Engineer: The target is the CdiI immunity protein domain-containing protein from Oceanospirillum: MMYADLIDEVDFKELLISFGAPVSASNNLKECQQLVSDWLKTSPDMRKSVADGFNALEDSGNTLLPEIHDFIRDVLAESH

The starting nanobody, numbered sequentially along its chain, is: QVQLVESGGGLVQAGGSLRLSCAASGRTFDIHRMGWFRQAPGKERDIVAAILWSDDSTYYADSVKGRFTISRDNAKNTVYLQMNSLKPEDTAVYYCNAITISRGGGSLSVSWGQGTQVTVSS

Co-folded model of the target and the binder:
């Protein structure tokens, strides 16, 4: 399937789950961001995998909701 | 667009070994990362191991480090999970997972296999 698409909240949460983040469908994005940030503090081995995936998503040309873009920016800034 | 087929699950005694395989087919050139998750009854699905397609970097959950090894066959789009020194706590359904991201504005996709049962008897 070839198309530029809007990456919505459901898609993004599925990606976070696929990285192994301790988030669920019932969490809103602010809750997810706090959970991901805390998880990466205690799981430094996952930082590279998450950063690579976020960078690949940004490089893919998909349209991101503003709140997802902000999420990625803030998490990447924390993981240096 | 990517289909995943797991194999290699089964019943094994504690201390034993199993090797899981996951074969990817379809639009495999878009694969960014593959990995293994597991879900025990009444628990959430947890990551076990992952391998990044670009440079083969690996990740392991702390509970399996030193016992499990993820690898891939570059020619066959297949990942493996070698599970050694198995414990009853490793009993779960194991799921293969792939993240695909199309270059140039394509699609984001997360794919899961159907799962393979691993049962470790005490």

Analyst: All structures and all gains or losses in binding here are computed, with no measurement to confirm them.

Engineer: What happens with aspartate in place of Val110, in the binder's CDR3?

Analyst: Predicted affinity rises, making this the current lead. Valine rested against the target's Glu14, whereas aspartate hydrogen-bonds to the target's Ser18, a polar partner that plausibly suits it. The binder also shifts, gaining a hydrogen bond from its His32 to the target's Asp52 and losing two salt bridges, so the benefit may not be purely local.

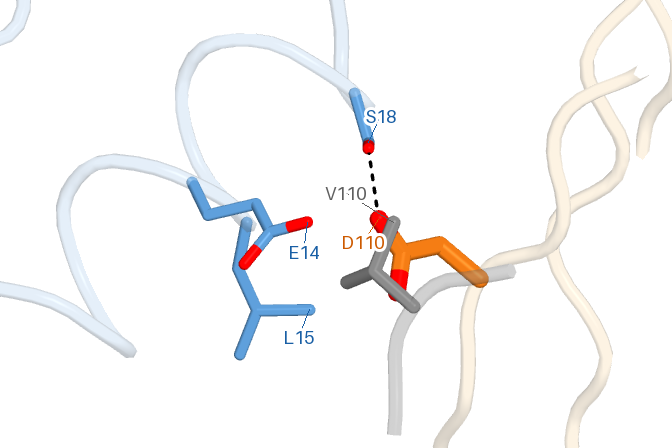
Aspartate in place of Val110 near the target's Glu14, Leu15 and Ser18, with the old side chain gray, the new one orange and target residues blue. Throughout, dashed lines are the polar contacts of just the one model drawn; some don't hold up in repeat predictions, and the text doesn't count them.

Engineer: And glycine in place of Leu108, in the same loop?

Analyst: It scores far below the current lead. Leucine covered a hydrophobic patch formed by the target's Leu15, Phe19, Ala56 and Leu57, and the variant has no reliable docked position. Glycine probably leaves that patch bare and loosens the loop.

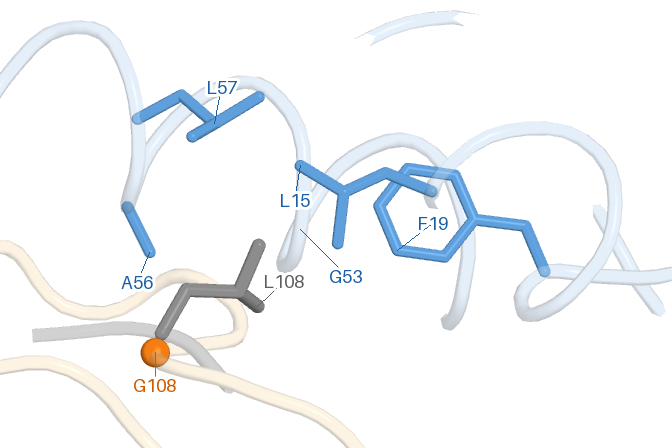
Glycine in place of Leu108, overlaid on the earlier pose, with the target's Leu15, Phe19, Ala56 and Leu57.

Engineer: How about phenylalanine in place of His32, in CDR1?

Analyst: Predicted affinity is essentially unchanged, so the current lead stays. Histidine hydrogen-bonded to the target's Asp52. Phenylalanine cannot, but it lies against both Asp52 and Gly53, perhaps an even trade.

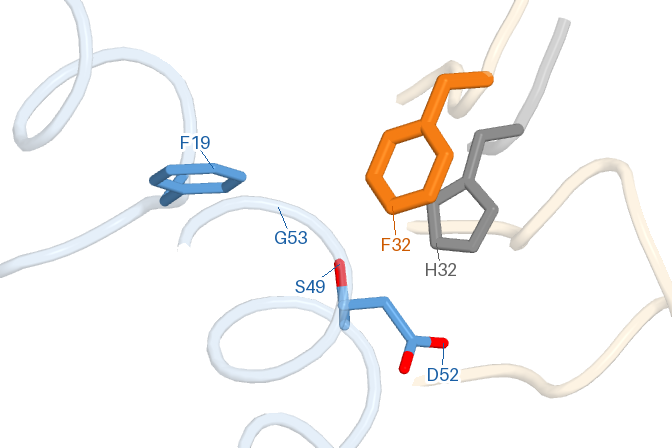
Phenylalanine in place of His32, near the target's Phe19, Asp52 and Gly53.

Engineer: What about proline in place of Ser107 with leucine in place of Ser109, both in CDR3?

Analyst: The pair underperforms in silico. Neither serine had a lasting contact; proline only grazes the target's Ala4 and Asn62, and leucine finds no partner. Meanwhile, the binder's His32 loses its hydrogen bond, which may contribute.

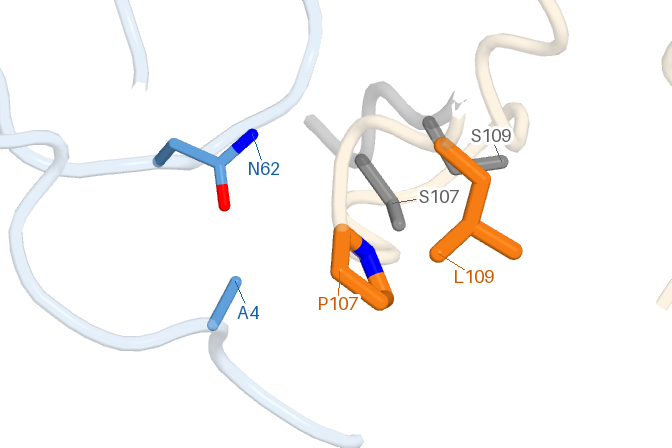
Proline in place of Ser107 and leucine in place of Ser109, with the old binder overlaid on the new pose, near the target's Ala4 and Asn62.

Engineer: Suppose CDR3 has leucine in place of Ile101?

Analyst: That variant is predicted to bind more weakly. Isoleucine touched the target's Asp52 and Ala56, while leucine keeps only Ala56, and the binder's Leu108 slips off that alanine. The two are equal in size, so branching near the backbone may matter.

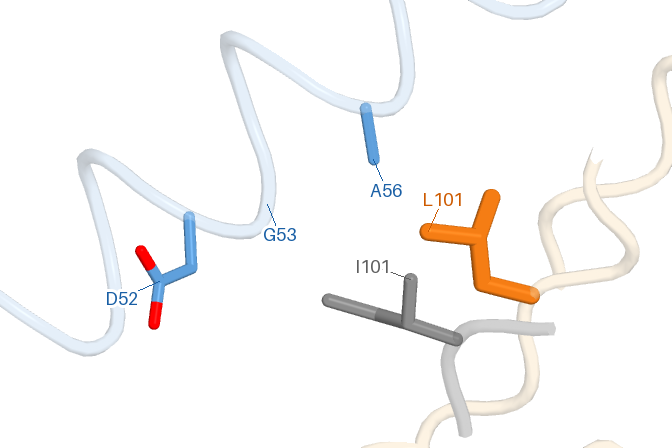
Leucine in place of Ile101, beside the target's Asp52, Gly53 and Ala56.

Engineer: What does proline in place of Ser107 do alone?

Analyst: Predicted affinity falls sharply, and no dependable complex emerges. The serine had no steady contact, so lost contacts don't explain it. Proline may restrict the backbone beside the binder's Leu108.

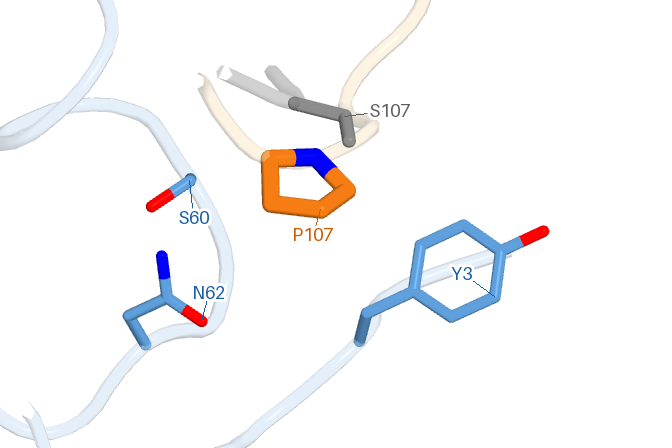
Proline in place of Ser107, near the target's Tyr3, Ser60 and Asn62.

Engineer: And leucine in place of Ile101 together with serine in place of Gly105, also in CDR3?

Analyst: This scores below the current lead. Leucine now reaches both Asp52 and Ala56 on the target, while serine loses glycine's faint contact with Ala56 and Asp59. As with leucine alone, the binder's His32 loses its hydrogen bond and its Leu108 leaves the target's Ala56, suggesting that the leucine unsettles its neighbours.

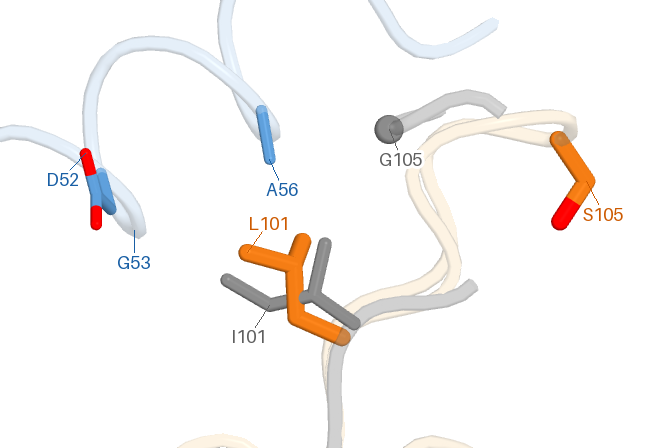
Leucine in place of Ile101 and serine in place of Gly105, with the target's Asp52, Gly53 and Ala56.

Engineer: What about serine in place of Gly105 with leucine in place of Ser109?

Analyst: The combination outperforms in silico and becomes the current lead. The new serine just brushes the target's Asn62, but the leucine settles against its Ile7, Asp11, Leu15 and Leu57, largely greasy surface that Ser109 never engaged. The binder repositions, restoring salt bridges from its Asp55 and Lys65 to the target's Lys48 and Asp45, respectively. This trial cannot divide the credit between the changes.

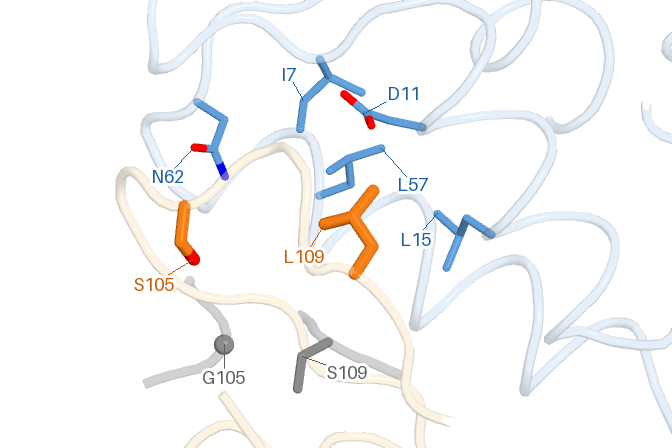
Leucine in place of Ser109 and serine in place of Gly105, with the target's Ile7, Asp11, Leu15, Leu57 and Asn62.

Engineer: In CDR2, how does threonine in place of Tyr59 fare?

Analyst: It is predicted to bind much more weakly, with no trustworthy pose. The tyrosine ring lay against the target's Asp45 and Met46. Methionine pairs well with aromatic rings, and threonine is probably too short to substitute.

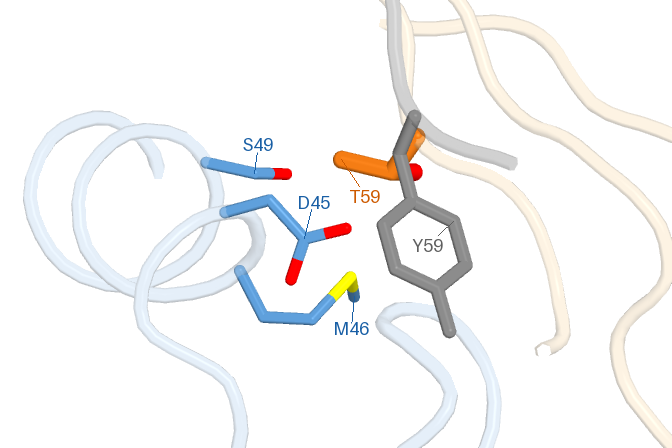
Threonine in place of Tyr59, near the target's Asp45, Met46 and Ser49.

Engineer: And tryptophan in place of Tyr59, plus valine in place of Ile99 in CDR3?

Analyst: Predicted affinity falls. Tryptophan keeps tyrosine's contacts with the target's Asp45 and Met46. The shorter valine still meets the target's Ser18 and Phe19 but misses Leu15, which isoleucine reached. That gap could explain the loss, though the larger ring may share the blame.

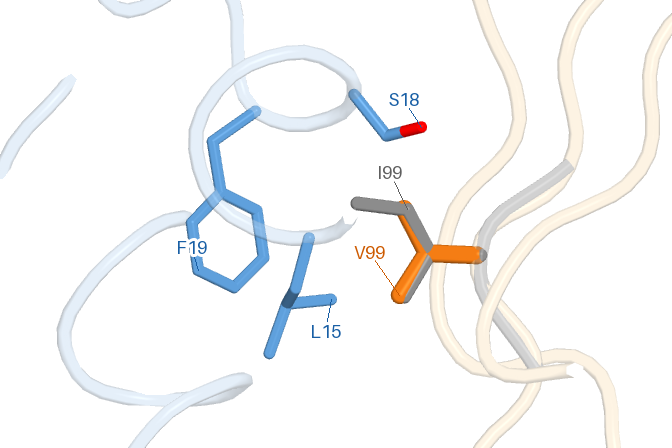
Valine in place of Ile99, with the target's Leu15, Ser18 and Phe19.

Engineer: What if we go back to serine in place of Leu109?

Analyst: That scores far below the current lead. The contacts with the target's Ile7, Asp11, Leu15 and Leu57 vanish, the binder moves, and both salt bridges break, as does the hydrogen bond from its Asn97 to the target's Ser18. Since Ser105 remains, this isolates Leu109 as essential to the earlier gain.

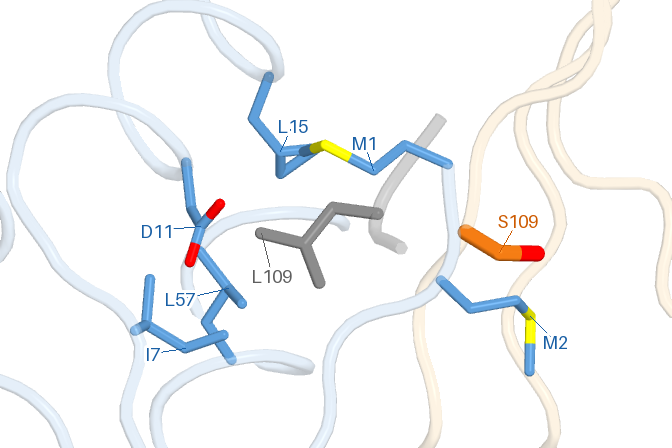
Serine in place of Leu109, near the target's Ile7, Asp11, Leu15 and Leu57.

Engineer: How about leucine in place of Tyr59 and leucine in place of Ser107?

Analyst: They underperform badly in silico, leaving the docking uncertain. The ring against the target's Asp45 and Met46 is gone, and so is a serine that skimmed its Asp11. The threonine result makes the missing ring a suspect, but either change could be responsible.

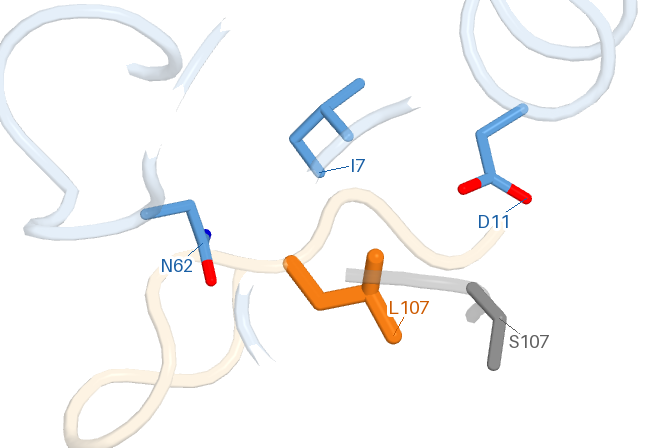
Leucine in place of Ser107, overlaid on the earlier pose, near the target's Ile7, Asp11 and Asn62.

Engineer: And leucine in place of His32, with tyrosine in place of Ser102 in CDR3?

Analyst: Predicted affinity falls steeply, and no convincing complex forms. Histidine lay against the target's Asp52 and Gly53, and Ser102 made a backbone hydrogen bond with the target's Asn62. Leucine may fit worse than a flat ring, or tyrosine may crowd the loop.

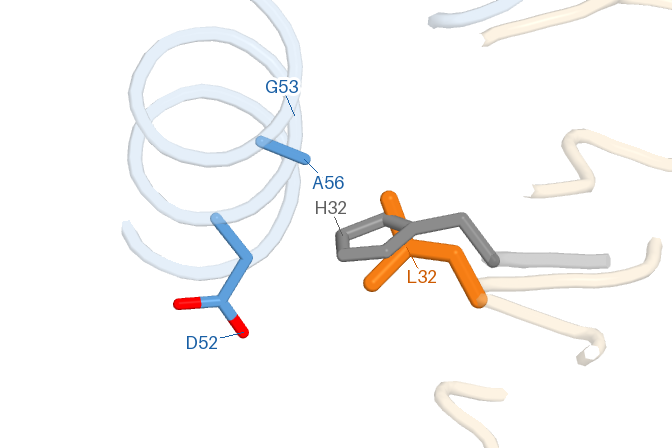
Leucine in place of His32, beside the target's Asp52, Gly53 and Ala56.

Engineer: What about phenylalanine in place of His32 with asparagine in place of Leu108?

Analyst: This is predicted to bind much more tightly and becomes the current lead. Phenylalanine keeps histidine's contacts with the target's Asp52 and Gly53 and adds Phe19, another aromatic ring. Leu108 had left the interface, with Leu109 covering part of its old patch, and asparagine also makes no steady contact. A polar residue may suit that spot now. Phenylalanine alone was neutral in an earlier design, so neither change can claim the gain by itself.

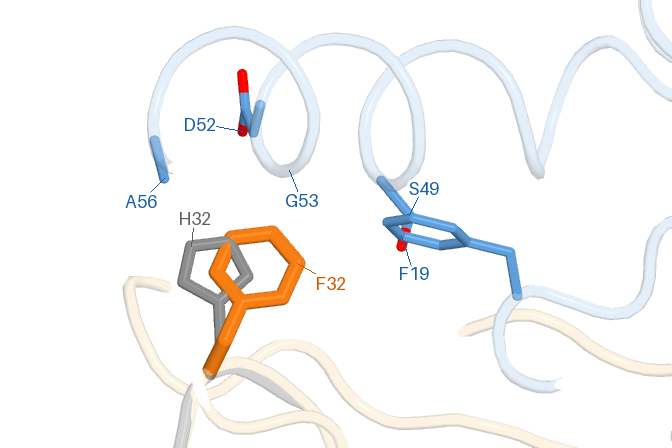
Phenylalanine in place of His32, with the target's Phe19, Asp52 and Gly53.

Engineer: Suppose we take alanine in place of Trp53, in CDR2, and proline in place of Ser107?

Analyst: The variant scores below the current lead. Neither residue at binder position 53 holds a contact, and proline trades serine's light touch on the target's Asp11 for packing against Asp5. The contacts don't explain the decline, though every variant with this proline has lost ground.

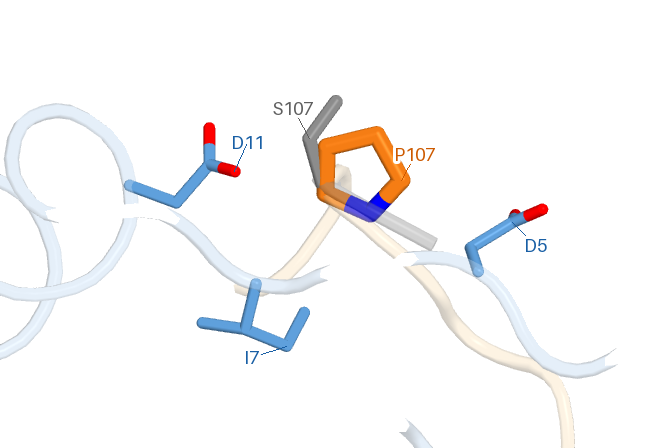
Proline in place of Ser107, near the target's Asp5, Ile7 and Asp11.

Engineer: What happens with histidine in place of Phe32 and serine in place of Leu109?

Analyst: Predicted affinity falls a long way, and the model cannot place the binder reliably. The changes remove the phenylalanine that reached the target's Phe19 and the leucine on its Ile7, Leu15 and Leu57. Losing that leucine alone was already very costly, so this says little about histidine.

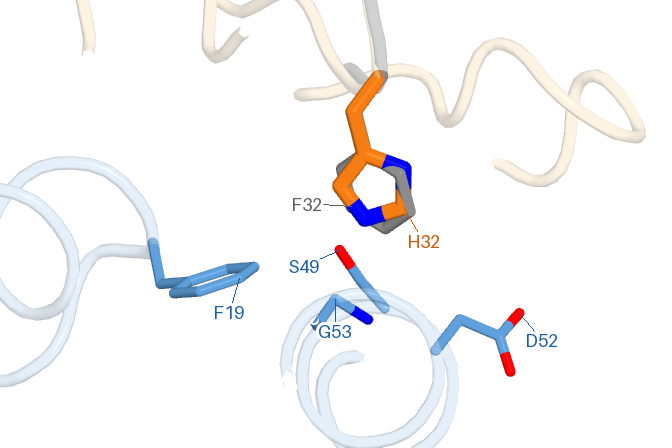
Histidine in place of Phe32, overlaid on the earlier pose, with the target's Phe19, Asp52 and Gly53.

Engineer: And phenylalanine in place of Asp55, in CDR2, with proline in place of Ser102?

Analyst: The pair underperforms heavily in silico, without a credible pose. Phenylalanine cannot form aspartate's salt bridge with the target's Lys48. Proline stiffens the backbone and lacks an amide hydrogen, which might disrupt the bond to the target's Asn62. Either could account for the loss.

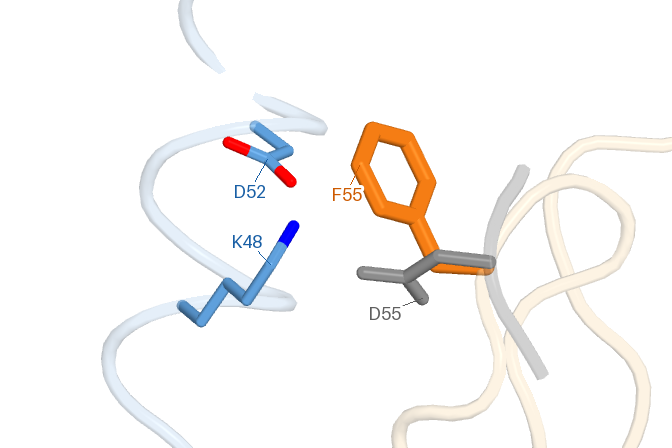
Phenylalanine in place of Asp55, overlaid on the earlier pose, near the target's Lys48 and Asp52.

Engineer: Which design comes out best overall?

Analyst: The one carrying Phe32, Ser105, Asn108, Leu109 and Asp110, predicted to bind far more tightly than the start: QVQLVESGGGLVQAGGSLRLSCAASGRTFDIFRMGWFRQAPGKERDIVAAILWSDDSTYYADSVKGRFTISRDNAKNTVYLQMNSLKPEDTAVYYCNAITISRGSGSNLDSWGQGTQVTVSS

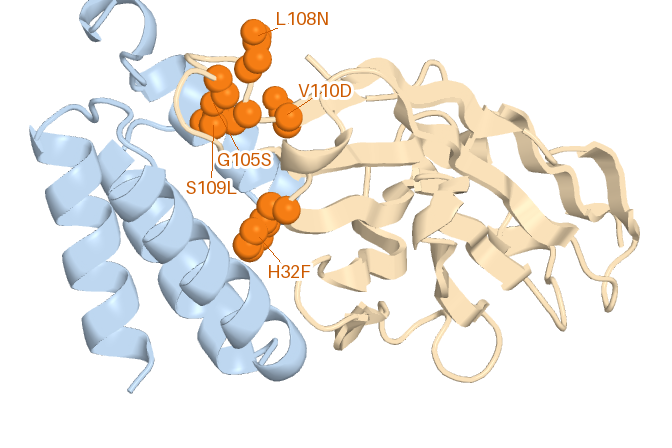
The final complex, with the target pale blue, the binder pale orange and side chains that differ from the start as orange spheres.

Engineer: So what does this target want from a binder?

Analyst: The predictions favor hydrophobic cover for its helices: the binder's Leu109 on the target's Ile7, Leu15 and Leu57, Ile99 on Leu15 and Phe19, and Ile101 on Ala56 and Leu57. They also favor aromatic rings, with the binder's Phe32 on the target's Phe19 and Gly53, and Tyr59 on Asp45 and Met46.

Polar partners complete the modelled interface. The binder's Arg33, Asn97 and Asp110 hydrogen-bond to the target's Ser18, although Asp110 sits near the like-charged Glu14. The binder's Asp55 and Lys65 pair with the target's Lys48 and Asp45, and Ser102 makes a backbone bond with Asn62.

In the binder, the predictions argue against proline at 107, leucine at 101, a small residue at 59, and losing the leucine at 109. Position 108 depends on context: it appears to need its hydrophobic side chain while it covers the target's patch, but accepts asparagine once Leu109 takes over.